# Fitting an antibody Fv to a polar face of YhcF

The site on YhcF, a GntR-family DNA-binding transcriptional regulator from Bacillaceae, offers a binder little continuous hydrophobic surface. Its helices are rich in amides and carboxylates, and the neighboring loop mixes a few nonpolar side chains with exposed backbone. An antibody must cover this surface while replacing the hydrogen bonds it makes with water. All structures and binding effects described here are computed, and none is measured in the laboratory.

Target sequence: MTPSFNDDQTIYRQIAHGIENQILGHVFNAEDKLPSLREQALELEVNINTITKSYNVLLDEELIEKRRGLGFFVTSTAYQAILSKRRRQFFETVVPRIKKDMSLLQIETEELVKALIHEQEK

Starting Fv: VH: QVQLVQSGAEVKKPGSSVKVSCKASGGTFKYYVVIWVRQAPGQGLEWMGRIIVANGLTNYAQKFQGRVTITADKSTTTAYMELSSLRSEDTAVYYCARGVFLYDYILIRDWGQGTLVTVSS VL: DIQMTQSPSTLSASVGDRVTITCRASQSILDYLAWYQQKPGKAPKLLIYKASNLRSGVPSRFSGSGSGTEFTLTISSLQPDDFATYYCQQFFLLPDTFGQGTKLEIK

A model of the two together, with the target as the first chain:
Amino acid sequence: MTPSFNDDQTIYRQIAHGIENQILGHVFNAEDKLPSLREQALELEVNINTITKSYNVLLDEELIEKRRGLGFFVTSTAYQAILSKRRRQFFETVVPRIKKDMSLLQIETEELVKALIHEQEK
Amino acid sequence: QVQLVQSGAEVKKPGSSVKVSCKASGGTFKYYVVIWVRQAPGQGLEWMGRIIVANGLTNYAQKFQGRVTITADKSTTTAYMELSSLRSEDTAVYYCARGVFLYDYILIRDWGQGTLVTVSS
Amino acid sequence: DIQMTQSPSTLSASVGDRVTITCRASQSILDYLAWYQQKPGKAPKLLIYKASNLRSGVPSRFSGSGSGTEFTLTISSLQPDDFATYYCQQFFLLPDTFGQGTKLEIK
């Protein structure tokens, strides 16, 4: 439950999303071993059942795999699968929401572009 | 629980370098993000940089770019921060901290005890 | 870099008082804000993350609110252990930056 106070997602989905972000950020790469369920529960200070649910989300999407007696590993397809899914979500959901808000707020495309490239001056 | 134990206080001359160590225990070091923060006497906290231990990726605040080097040694579970070309204004307590990856951010959860570095002529 | 400005710089209060410390960001940081407590000679201690989430083990008299550029830390009934310096920190964009601190003193 890490992204915001107003997010309706459950804690285990947020943990799974966080692991996807670590794969996208190359903290975990293909064939890397993830922390065990117990190690993650200790590190994130959450119940081990919550970590189990999180890992099941990742397993169901084939982003990780369990190797008998060895633990959980990032699959060779995980990075591209996550990248494609997240790009699709961005352009199919986030961008249309932005367009709708821009219409309501009378924000022109040029105004948005200027805000996106404007960085705080000293 | 996670513990971060830093090297002892140092007195340095201007123009020299200092290398502070941060020994970790109580977790799996290769999954750590190690963050360095300093605090000049009577002043606030200043973020210096970080290392993602798993892949060695570092990020530095622009103020320290070119003078700071952060490293990690997985075999000794120790992170290091080296600051070169020291000046008197670098006198501060230097903290290492452990960050934990959550959702889309890194959250500082554990701090070392701090290392006083005094720069004087 | 995103500048974080706290107010007040120093706050005097008595045990039992309700106090509020504010933190303003120079640009929107959504809710990517943490609050820390630091006592003299000690390392900082995380109280609140993502603007309003209380870290496990932190007393419920602490609360945080806000989003965008304006944030508050509230202590509903001060205890003797709460007299310390408090820092906000943004973690929206690198480099992370801290507010200058608010020293909470006994009146």
């Amino acid at each position: 439950m890490t992204p915001s106070f107003n997010d309706d997602q459950t804690i285990y989905r947020q943990i799974a999303h966080g692991i996807e972000n670590q794969i996208l950020g190359h903290v975990f790469n293909a064939e890397d071993k993830l922390p065990s369920l117990r190690e993650q529960a200790l590190e994130l200070e959450v119940n081990i059942n919550t970590i189990t649910k999180s890992y099941n989300v990742l397993l169901d999407e084939e982003l990780i795999e369990k190797r008998r007696g060895l633990g959980f590993f990032v699959t060779s397809t995980a990075y591209q699968a996550i990248l494609s899914k997240r790009r699709r979500q961005f352009f199919e959901t986030v961008v249309p929401r932005i367009k709708k808000d821009m219409s309501l707020l009378q924000i022109e495309t040029e105004e948005l572009v200027k805000a996106l490239i404007h960085e705080q001056e000293k | 629980q996670v513990q971060l134990v830093q090297s002892g206080a140092e007195v340095k001359k201007p123009g020299s370098s200092v290398k502070v160590s941060c020994k970790a225990s109580g977790g799996t070091f290769k999954y750590y993000v190690v963050i360095w923060v300093r605090q000049a006497p009577g002043q606030g906290l200043e973020w210096m940089g970080r290392i993602i231990v798993a892949n060695g990726l570092t990020n530095y605040a622009q103020k320290f770019q070119g003078r700071v080097t952060i490293t990690a040694d997985k075999s000794t579970t120790t992170a290091y921060m080296e600051l070169s070309s020291l000046r008197s204004e670098d006198t501060a307590v230097y903290y290492c901290a452990r960050g934990v990856f959550l959702y889309d951010y890194i959250l500082i959860r554990d701090w070392g005890q701090g290392t006083l570095v005094t720069v004087s002529s | 870099d995103i500048q974080m400005t706290q107010s007040p710089s120093t706050l005097s209060a008595s045990v039992g008082d309700r106090v509020t410390i504010t933190c303003r960001a120079s640009q929107s940081i959504l809710d990517y804000l943490a609050w820390y407590q630091q006592k003299p000679g000690k390392a900082p201690k995380l109280l609140i993350y993502k603007a309003s989430n209380l870290r496990s083990g932190v007393p419920s008299r602490f609360s945080g609110s806000g989003s965008g550029t304006e944030f508050t830390l509230t202590i509903s009934s001060l205890q003797p252990d709460d007299f310390a310096t408090y820092y906000c920190q943004q973690f929206f964009l690198l480099p992370d930056t801290f507010g200058q601190g608010t020293k909470l003193e006994i009146k």

Numbering runs sequentially along each chain. Binder residues carry HC or LC, for heavy or light chain, and unprefixed residues belong to the target. Each variant is built on and compared with the reference, the best design so far.

At the start, HC Y31, HC I52 and HC N55 meet the target loop spanning H26 to P35. HC F101 and HC Y103 lie along the helix bearing Q14 to Q22, while HC T28 and HC R109 hydrogen-bond to E39 and the E43 backbone, respectively.

## HC L107→W

HC L107, in CDR-H3, has no consistent contact with the target. With tryptophan there, the modelled interaction gets weaker, and the starting design remains the reference. The variant cannot be placed reliably on the target, so contacts offer no explanation, though the bulky indole might disturb the loop.

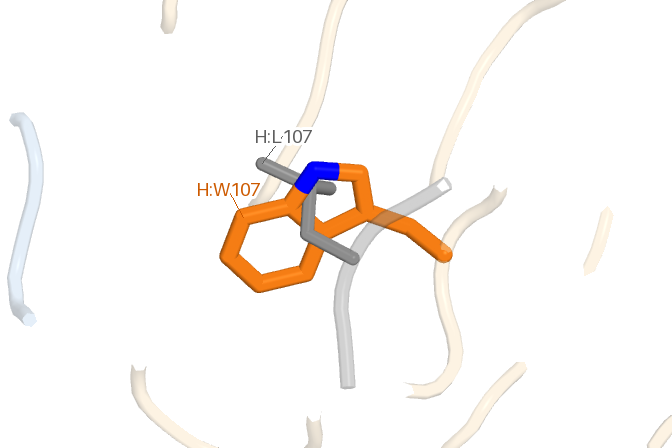
HC L107→W has no target residue near enough to draw; in the close-ups, old side chains are gray, new ones orange and target residues blue. These views use one predicted model apiece and draw its polar contacts as dashes; the discussion ignores those that don't recur across predictions.

## LC S56→N

LC S56, in CDR-L2, only grazes E45. The edit is predicted to be neutral and is not kept. Asparagine makes the same marginal contact, as might be expected when one small polar residue replaces another at the rim.

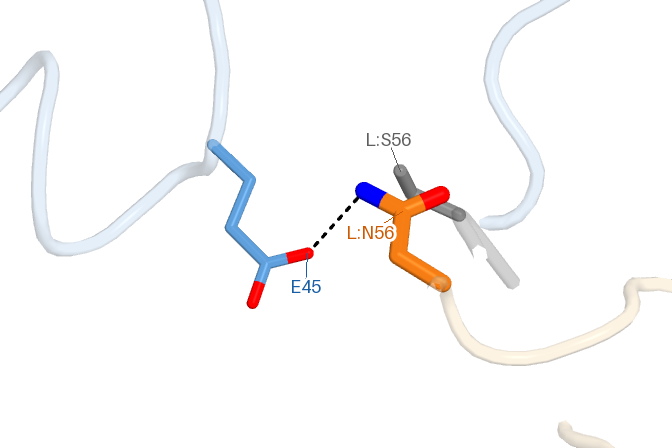
LC S56→N is shown with E45.

## HC D104→Y/Y105→Q

In CDR-H3, HC D104 brushes N21, and HC Y105 makes no lasting contact. The pair brings a large predicted loss and is discarded. No dependable binding geometry emerges. With so little direct contact at stake, one or both original residues may help shape the loop.

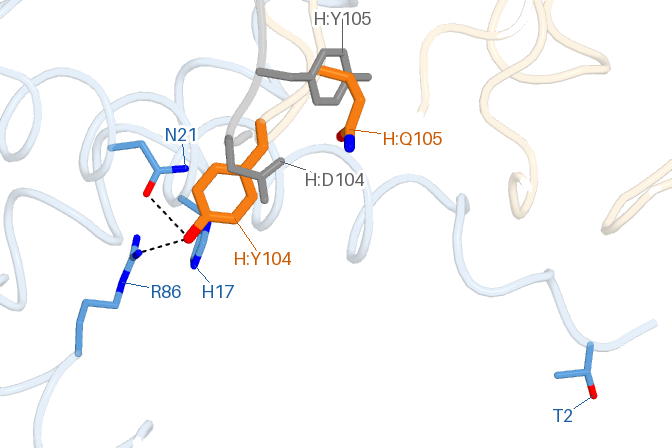
HC D104→Y/Y105→Q is shown with T2, H17, N21 and R86.

## HC Y103→Q/LC Q27→K

HC Y103 rests against Q14 and H17, and its backbone hydrogen-bonds to N21. LC Q27, in CDR-L1, has no steady partner. The variant comes out about level in the prediction, leaving the reference unchanged. HC Q103 gives up H17 but retains Q14 and the backbone bond, while LC K27 just reaches Q120. The ring therefore seems dispensable here, unless the lysine masks a cost.

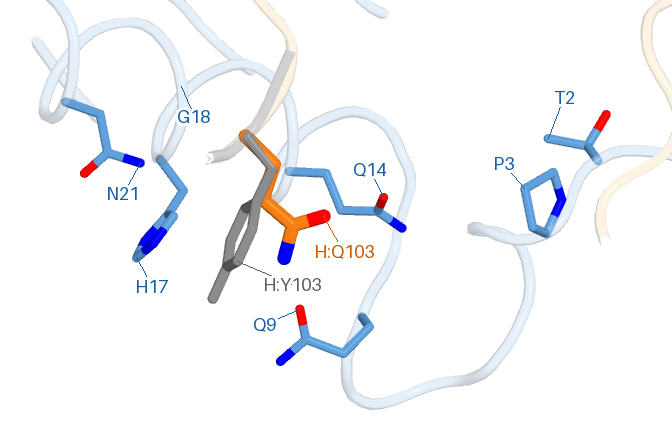
HC Y103→Q is shown with nearby residues including Q14, H17 and N21.

## HC I52→Y

HC I52, in CDR-H2, sits against V27. Tyrosine gives a predicted gain, and this variant becomes the reference. The ring still contacts V27, but the Fv shifts, so that HC F101 leaves V27 and picks up N21. A broad aromatic face may cover the valine better, although the benefit could also come from the reseating.

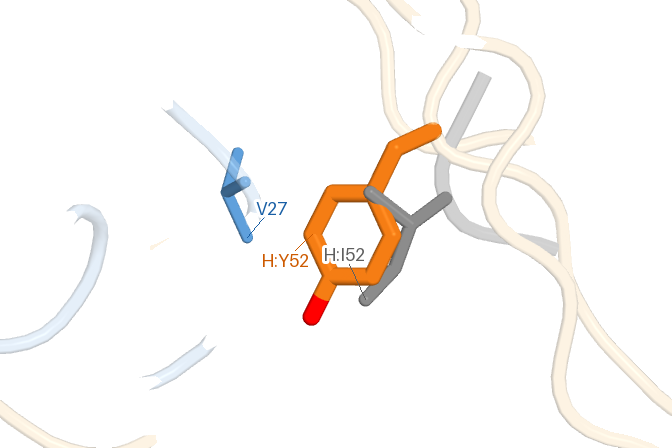
HC I52→Y is shown with V27.

## HC N55→M/R98→S

HC N55, in CDR-H2, hydrogen-bonds to the H26 backbone, and HC R98, at the base of CDR-H3, forms a salt bridge with E43. This variant falls far behind in the prediction and is dropped. Its placement is uncertain. Methionine has no side-chain donor for the backbone, and serine is too short and uncharged to replace the bridge, so either edit could be responsible.

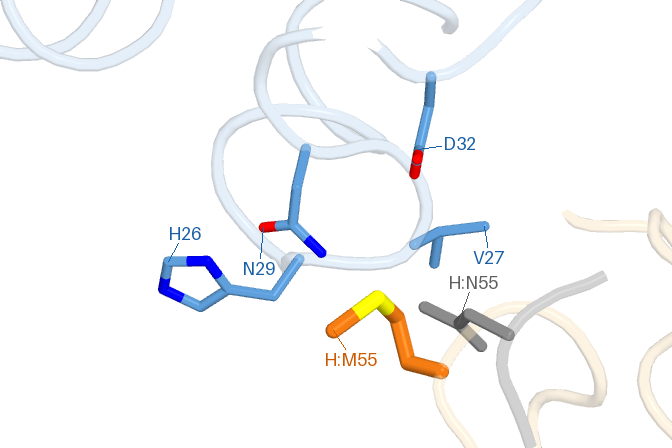
HC N55→M is shown with H26, V27, N29 and D32.

## HC K30→R/L57→K

HC K30, in CDR-H1, lightly touches K33, and HC L57, in CDR-H2, does the same with G25. The modelled interaction is essentially unchanged, and neither edit is retained. HC R30 finds no regular partner, while HC K57 hydrogen-bonds to the G25 backbone. Such a peripheral bond may do little more than replace one to water.

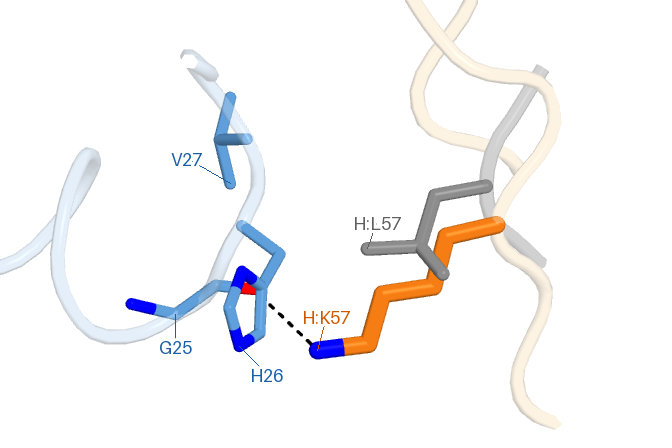
HC L57→K is shown with G25, H26 and V27.

## HC F101→Y/LC R55→H

HC F101 lies across G18, N21 and Q22, while LC R55, in CDR-L2, skims M1. The variant comes out ahead in the prediction, and both edits enter the reference. HC Y101 keeps the same partners, and LC H55 has no persistent contact. Glycine leaves room for a flat ring, and a hydroxyl may suit the surrounding amides, but the contacts neither explain the gain nor assign it to one edit.

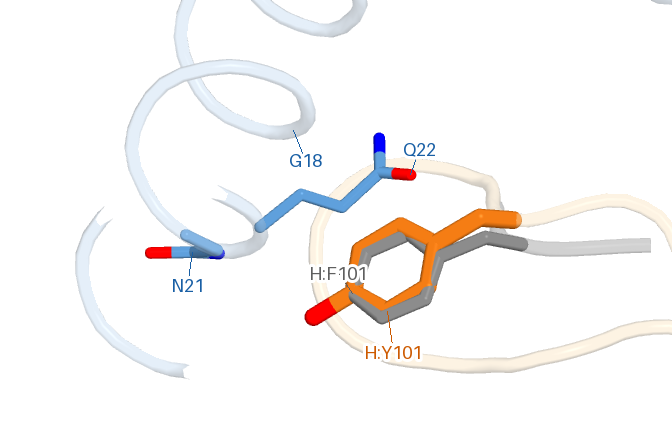
HC F101→Y is shown with G18, N21 and Q22.

## HC Y31→R/L57→D

HC Y31, in CDR-H1, nestles against F28, L34 and P35 and hydrogen-bonds to the backbone of K33 and L34. HC L57 grazes G25, H26 and V27. Together the edits are predicted to be strongly deleterious, and the reference stands. The model settles on no clear arrangement. Arginine probably fits the nonpolar patch poorly, and aspartate may be unwelcome beside valine and backbone carbonyls, but their effects cannot be separated.

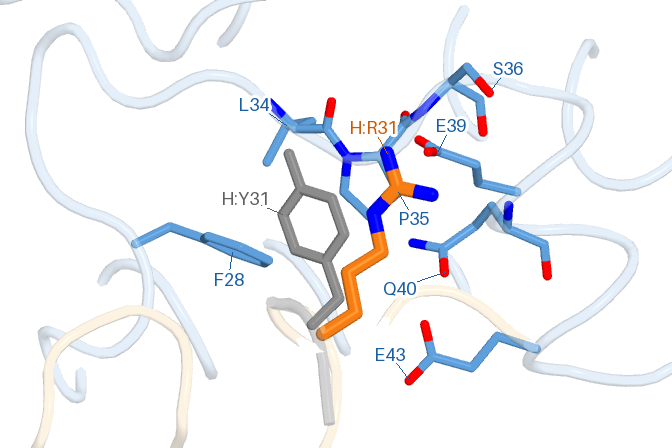
HC Y31→R, laid onto the reference pose, is shown with nearby residues including F28, L34, P35 and E39.

## HC L107→W in the HC Y52/Y101/LC H55 background

HC L107 still has no stable target contact in the current reference. Introducing tryptophan makes the modelled interaction much weaker, so the variant is set aside. The indole finds no partner either, but the Fv moves: HC Y101 loses N21, and HC R109 comes to lie against E45. The effect is probably indirect, transmitted through CDR-H3.

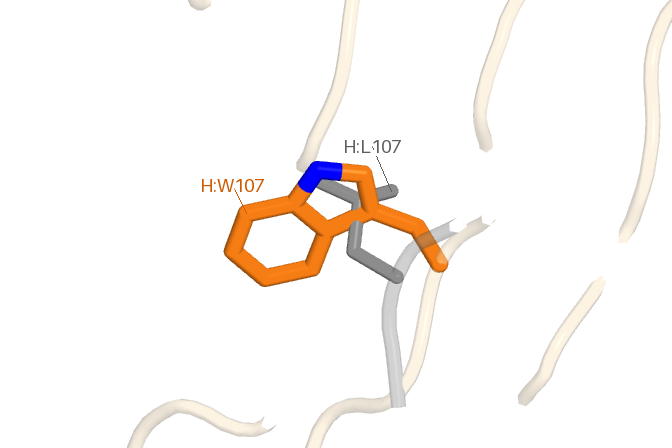
HC L107→W is shown with no target residue close enough to draw.

## HC Y103→K/R109→V

HC Y103 contacts Q14, H17 and N21 as before. HC R109, at the end of CDR-H3, hydrogen-bonds to the E43 backbone and forms a salt bridge with E45. The predicted loss is large, and neither edit goes forward. No trustworthy complex results. Valine can supply neither arginine interaction, which makes it a likely cause, although tolerance of glutamine at HC 103 does not clear lysine.

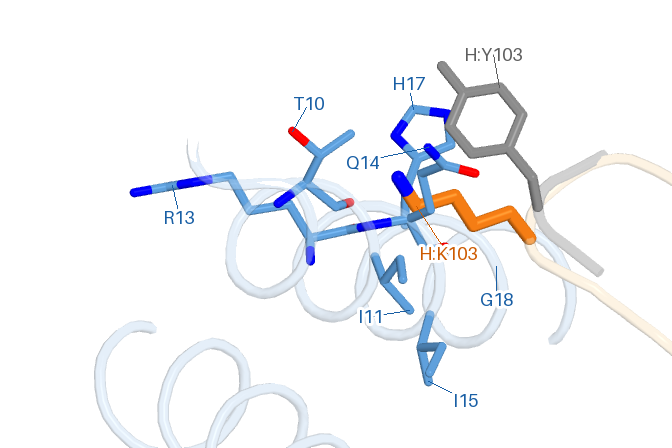
HC Y103→K, overlaid on the reference pose, is shown with nearby residues including I11, R13, Q14 and H17.

## HC L102→S/Y103→Q

HC L102 makes glancing contact with L44, next to HC Y103 on the Q14 helix. The variant comes out well behind in the prediction and is not kept. Its position on the target is poorly defined. Since HC Y103→Q is tolerated earlier, suspicion falls on the serine, though the background differs and trimming both neighbors may remove more surface than the loop can spare.

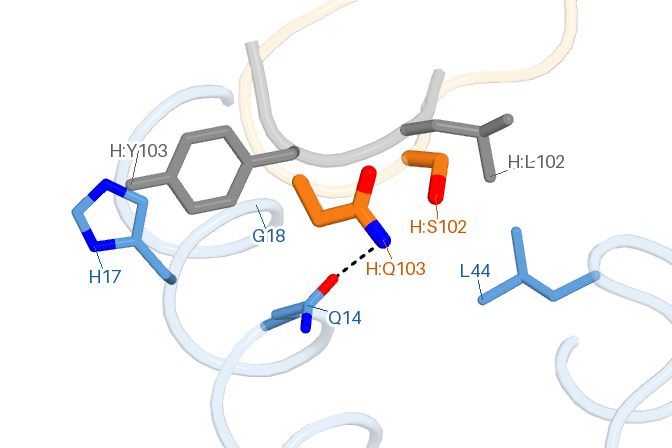
HC L102→S/Y103→Q is shown with Q14, H17, G18 and L44.

## HC Y31→Q

Here HC Y31, with its F28, L34 and P35 contacts and its bonds to the loop backbone, is edited alone. Glutamine is predicted to be strongly deleterious, and tyrosine stays. HC Q31 retains only P35, and nearby HC T28 loses both its hydrogen bond and its packing with E39. Tyrosine appears to combine nonpolar cover with a well-placed hydroxyl, which a flexible amide cannot reproduce.

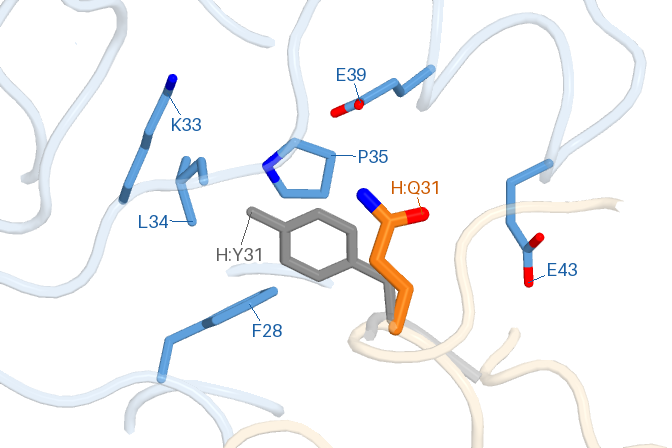
HC Y31→Q is shown with F28, K33, L34, P35, E39 and E43.

## HC N55→R/L107→W

HC N55 hydrogen-bonds to the H26 backbone, while HC L107 lacks a steady contact. With both edits, the modelled interaction gets stronger, and the pair is carried into the reference. HC R55 preserves the backbone bond, stretches along V27, F28 and N29, and forms a salt bridge with D32. HC W107 remains without a partner. The Fv shifts, with HC L102 gaining I15 and HC Y101 losing N21. Arginine is the likelier source of the gain, given its contacts and the predicted losses from tryptophan alone, but it is never tested by itself.

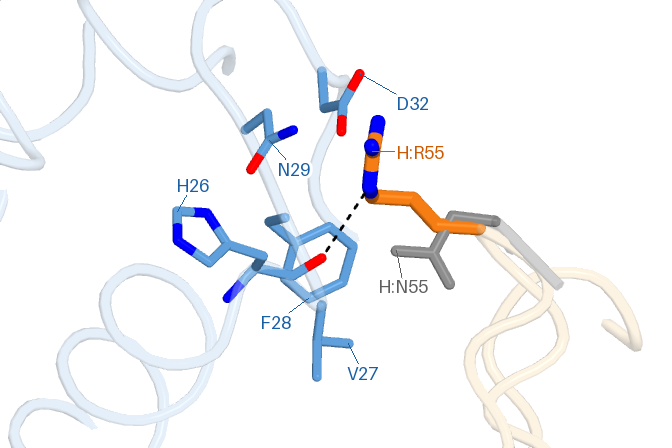
HC N55→R is shown with H26, V27, F28, N29 and D32.

## HC Y32→I

HC Y32, in CDR-H1, makes no sustained contact with the target. Isoleucine yields neither a clear predicted gain nor a loss, and the reference holds. HC I32 brushes E43, and HC Y31 adds contact with E39. Nonpolar contact with these charged side chains probably contributes little.

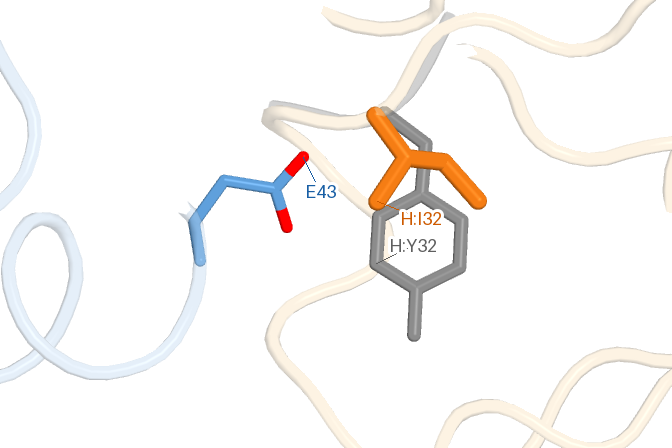
HC Y32→I is shown with E43.

## HC Y31→N/Y52→P

HC Y31 occupies the F28, L34 and P35 patch and bonds to the adjacent backbone, while HC Y52 covers V27. Replacing both makes the modelled interaction far weaker, and the edits are dropped. The complex cannot be modelled with confidence. Asparagine likely shares the shortcomings of glutamine at HC 31, and proline may distort CDR-H2, but their shares are unknown.

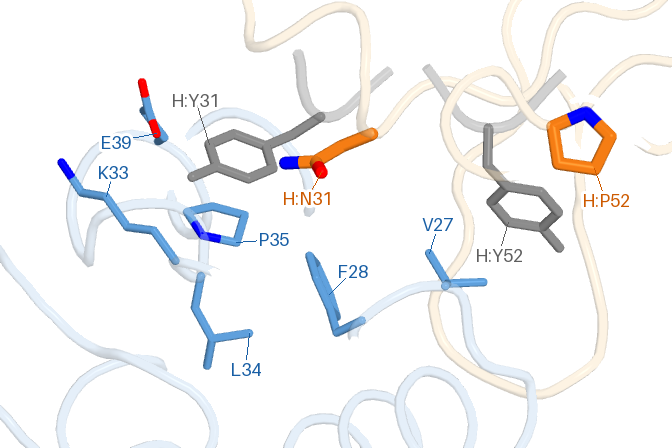
HC Y31→N/Y52→P is shown with V27, F28, K33, L34, P35 and E39.

## The resulting design

The best design carries HC I52→Y/N55→R/F101→Y/L107→W and LC R55→H. It comes out far ahead of the start in the prediction, with moderate confidence in the interface.

Final Fv: VH: QVQLVQSGAEVKKPGSSVKVSCKASGGTFKYYVVIWVRQAPGQGLEWMGRIYVARGLTNYAQKFQGRVTITADKSTTTAYMELSSLRSEDTAVYYCARGVYLYDYIWIRDWGQGTLVTVSS VL: DIQMTQSPSTLSASVGDRVTITCRASQSILDYLAWYQQKPGKAPKLLIYKASNLHSGVPSRFSGSGSGTEFTLTISSLQPDDFATYYCQQFFLLPDTFGQGTKLEIK

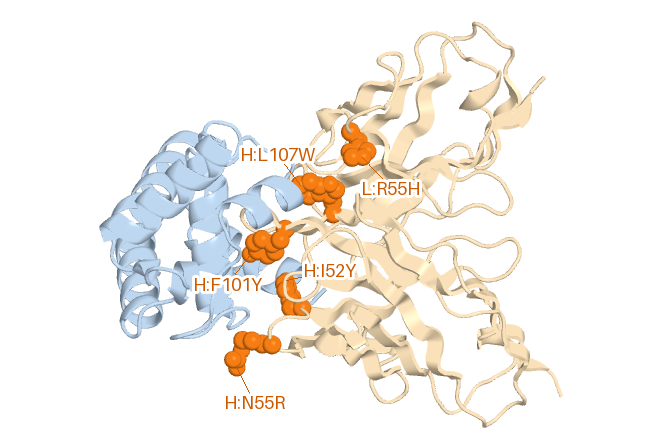
The final complex shows the target in pale blue, the binder in pale orange and the side chains that differ from the start as orange spheres.

## What this target wants from a binder

The predictions favor aromatic cover and backbone hydrogen bonding along the target loop. The clearest evidence is for tyrosine at HC 31, against F28, L34 and P35, and at HC 52, over V27. A long, positively charged donor at HC 55 appears to suit H26 and D32.

Along the helix, they favor a ring at HC 101 over G18 and Q22 and, less certainly, a hydrophobic residue at HC 102 against I11, Q14 and I15. HC 103 bonds to N21 through its backbone and can accept glutamine. The acidic residues are matched by HC R98 at E43, HC R109 at E45 and HC T28 at E39, though none of these is edited alone. LC K50 pairs with D7, while LC D31 places an untested like charge nearby.

The predictions argue against replacing HC Y31 with a flexible polar residue, stripping out the CDR-H3 arginines, or reshaping that loop just because a residue makes little contact. HC W107 survives only alongside HC R55 and is predicted to be deleterious alone. Extra contacts at the rim bring little predicted benefit.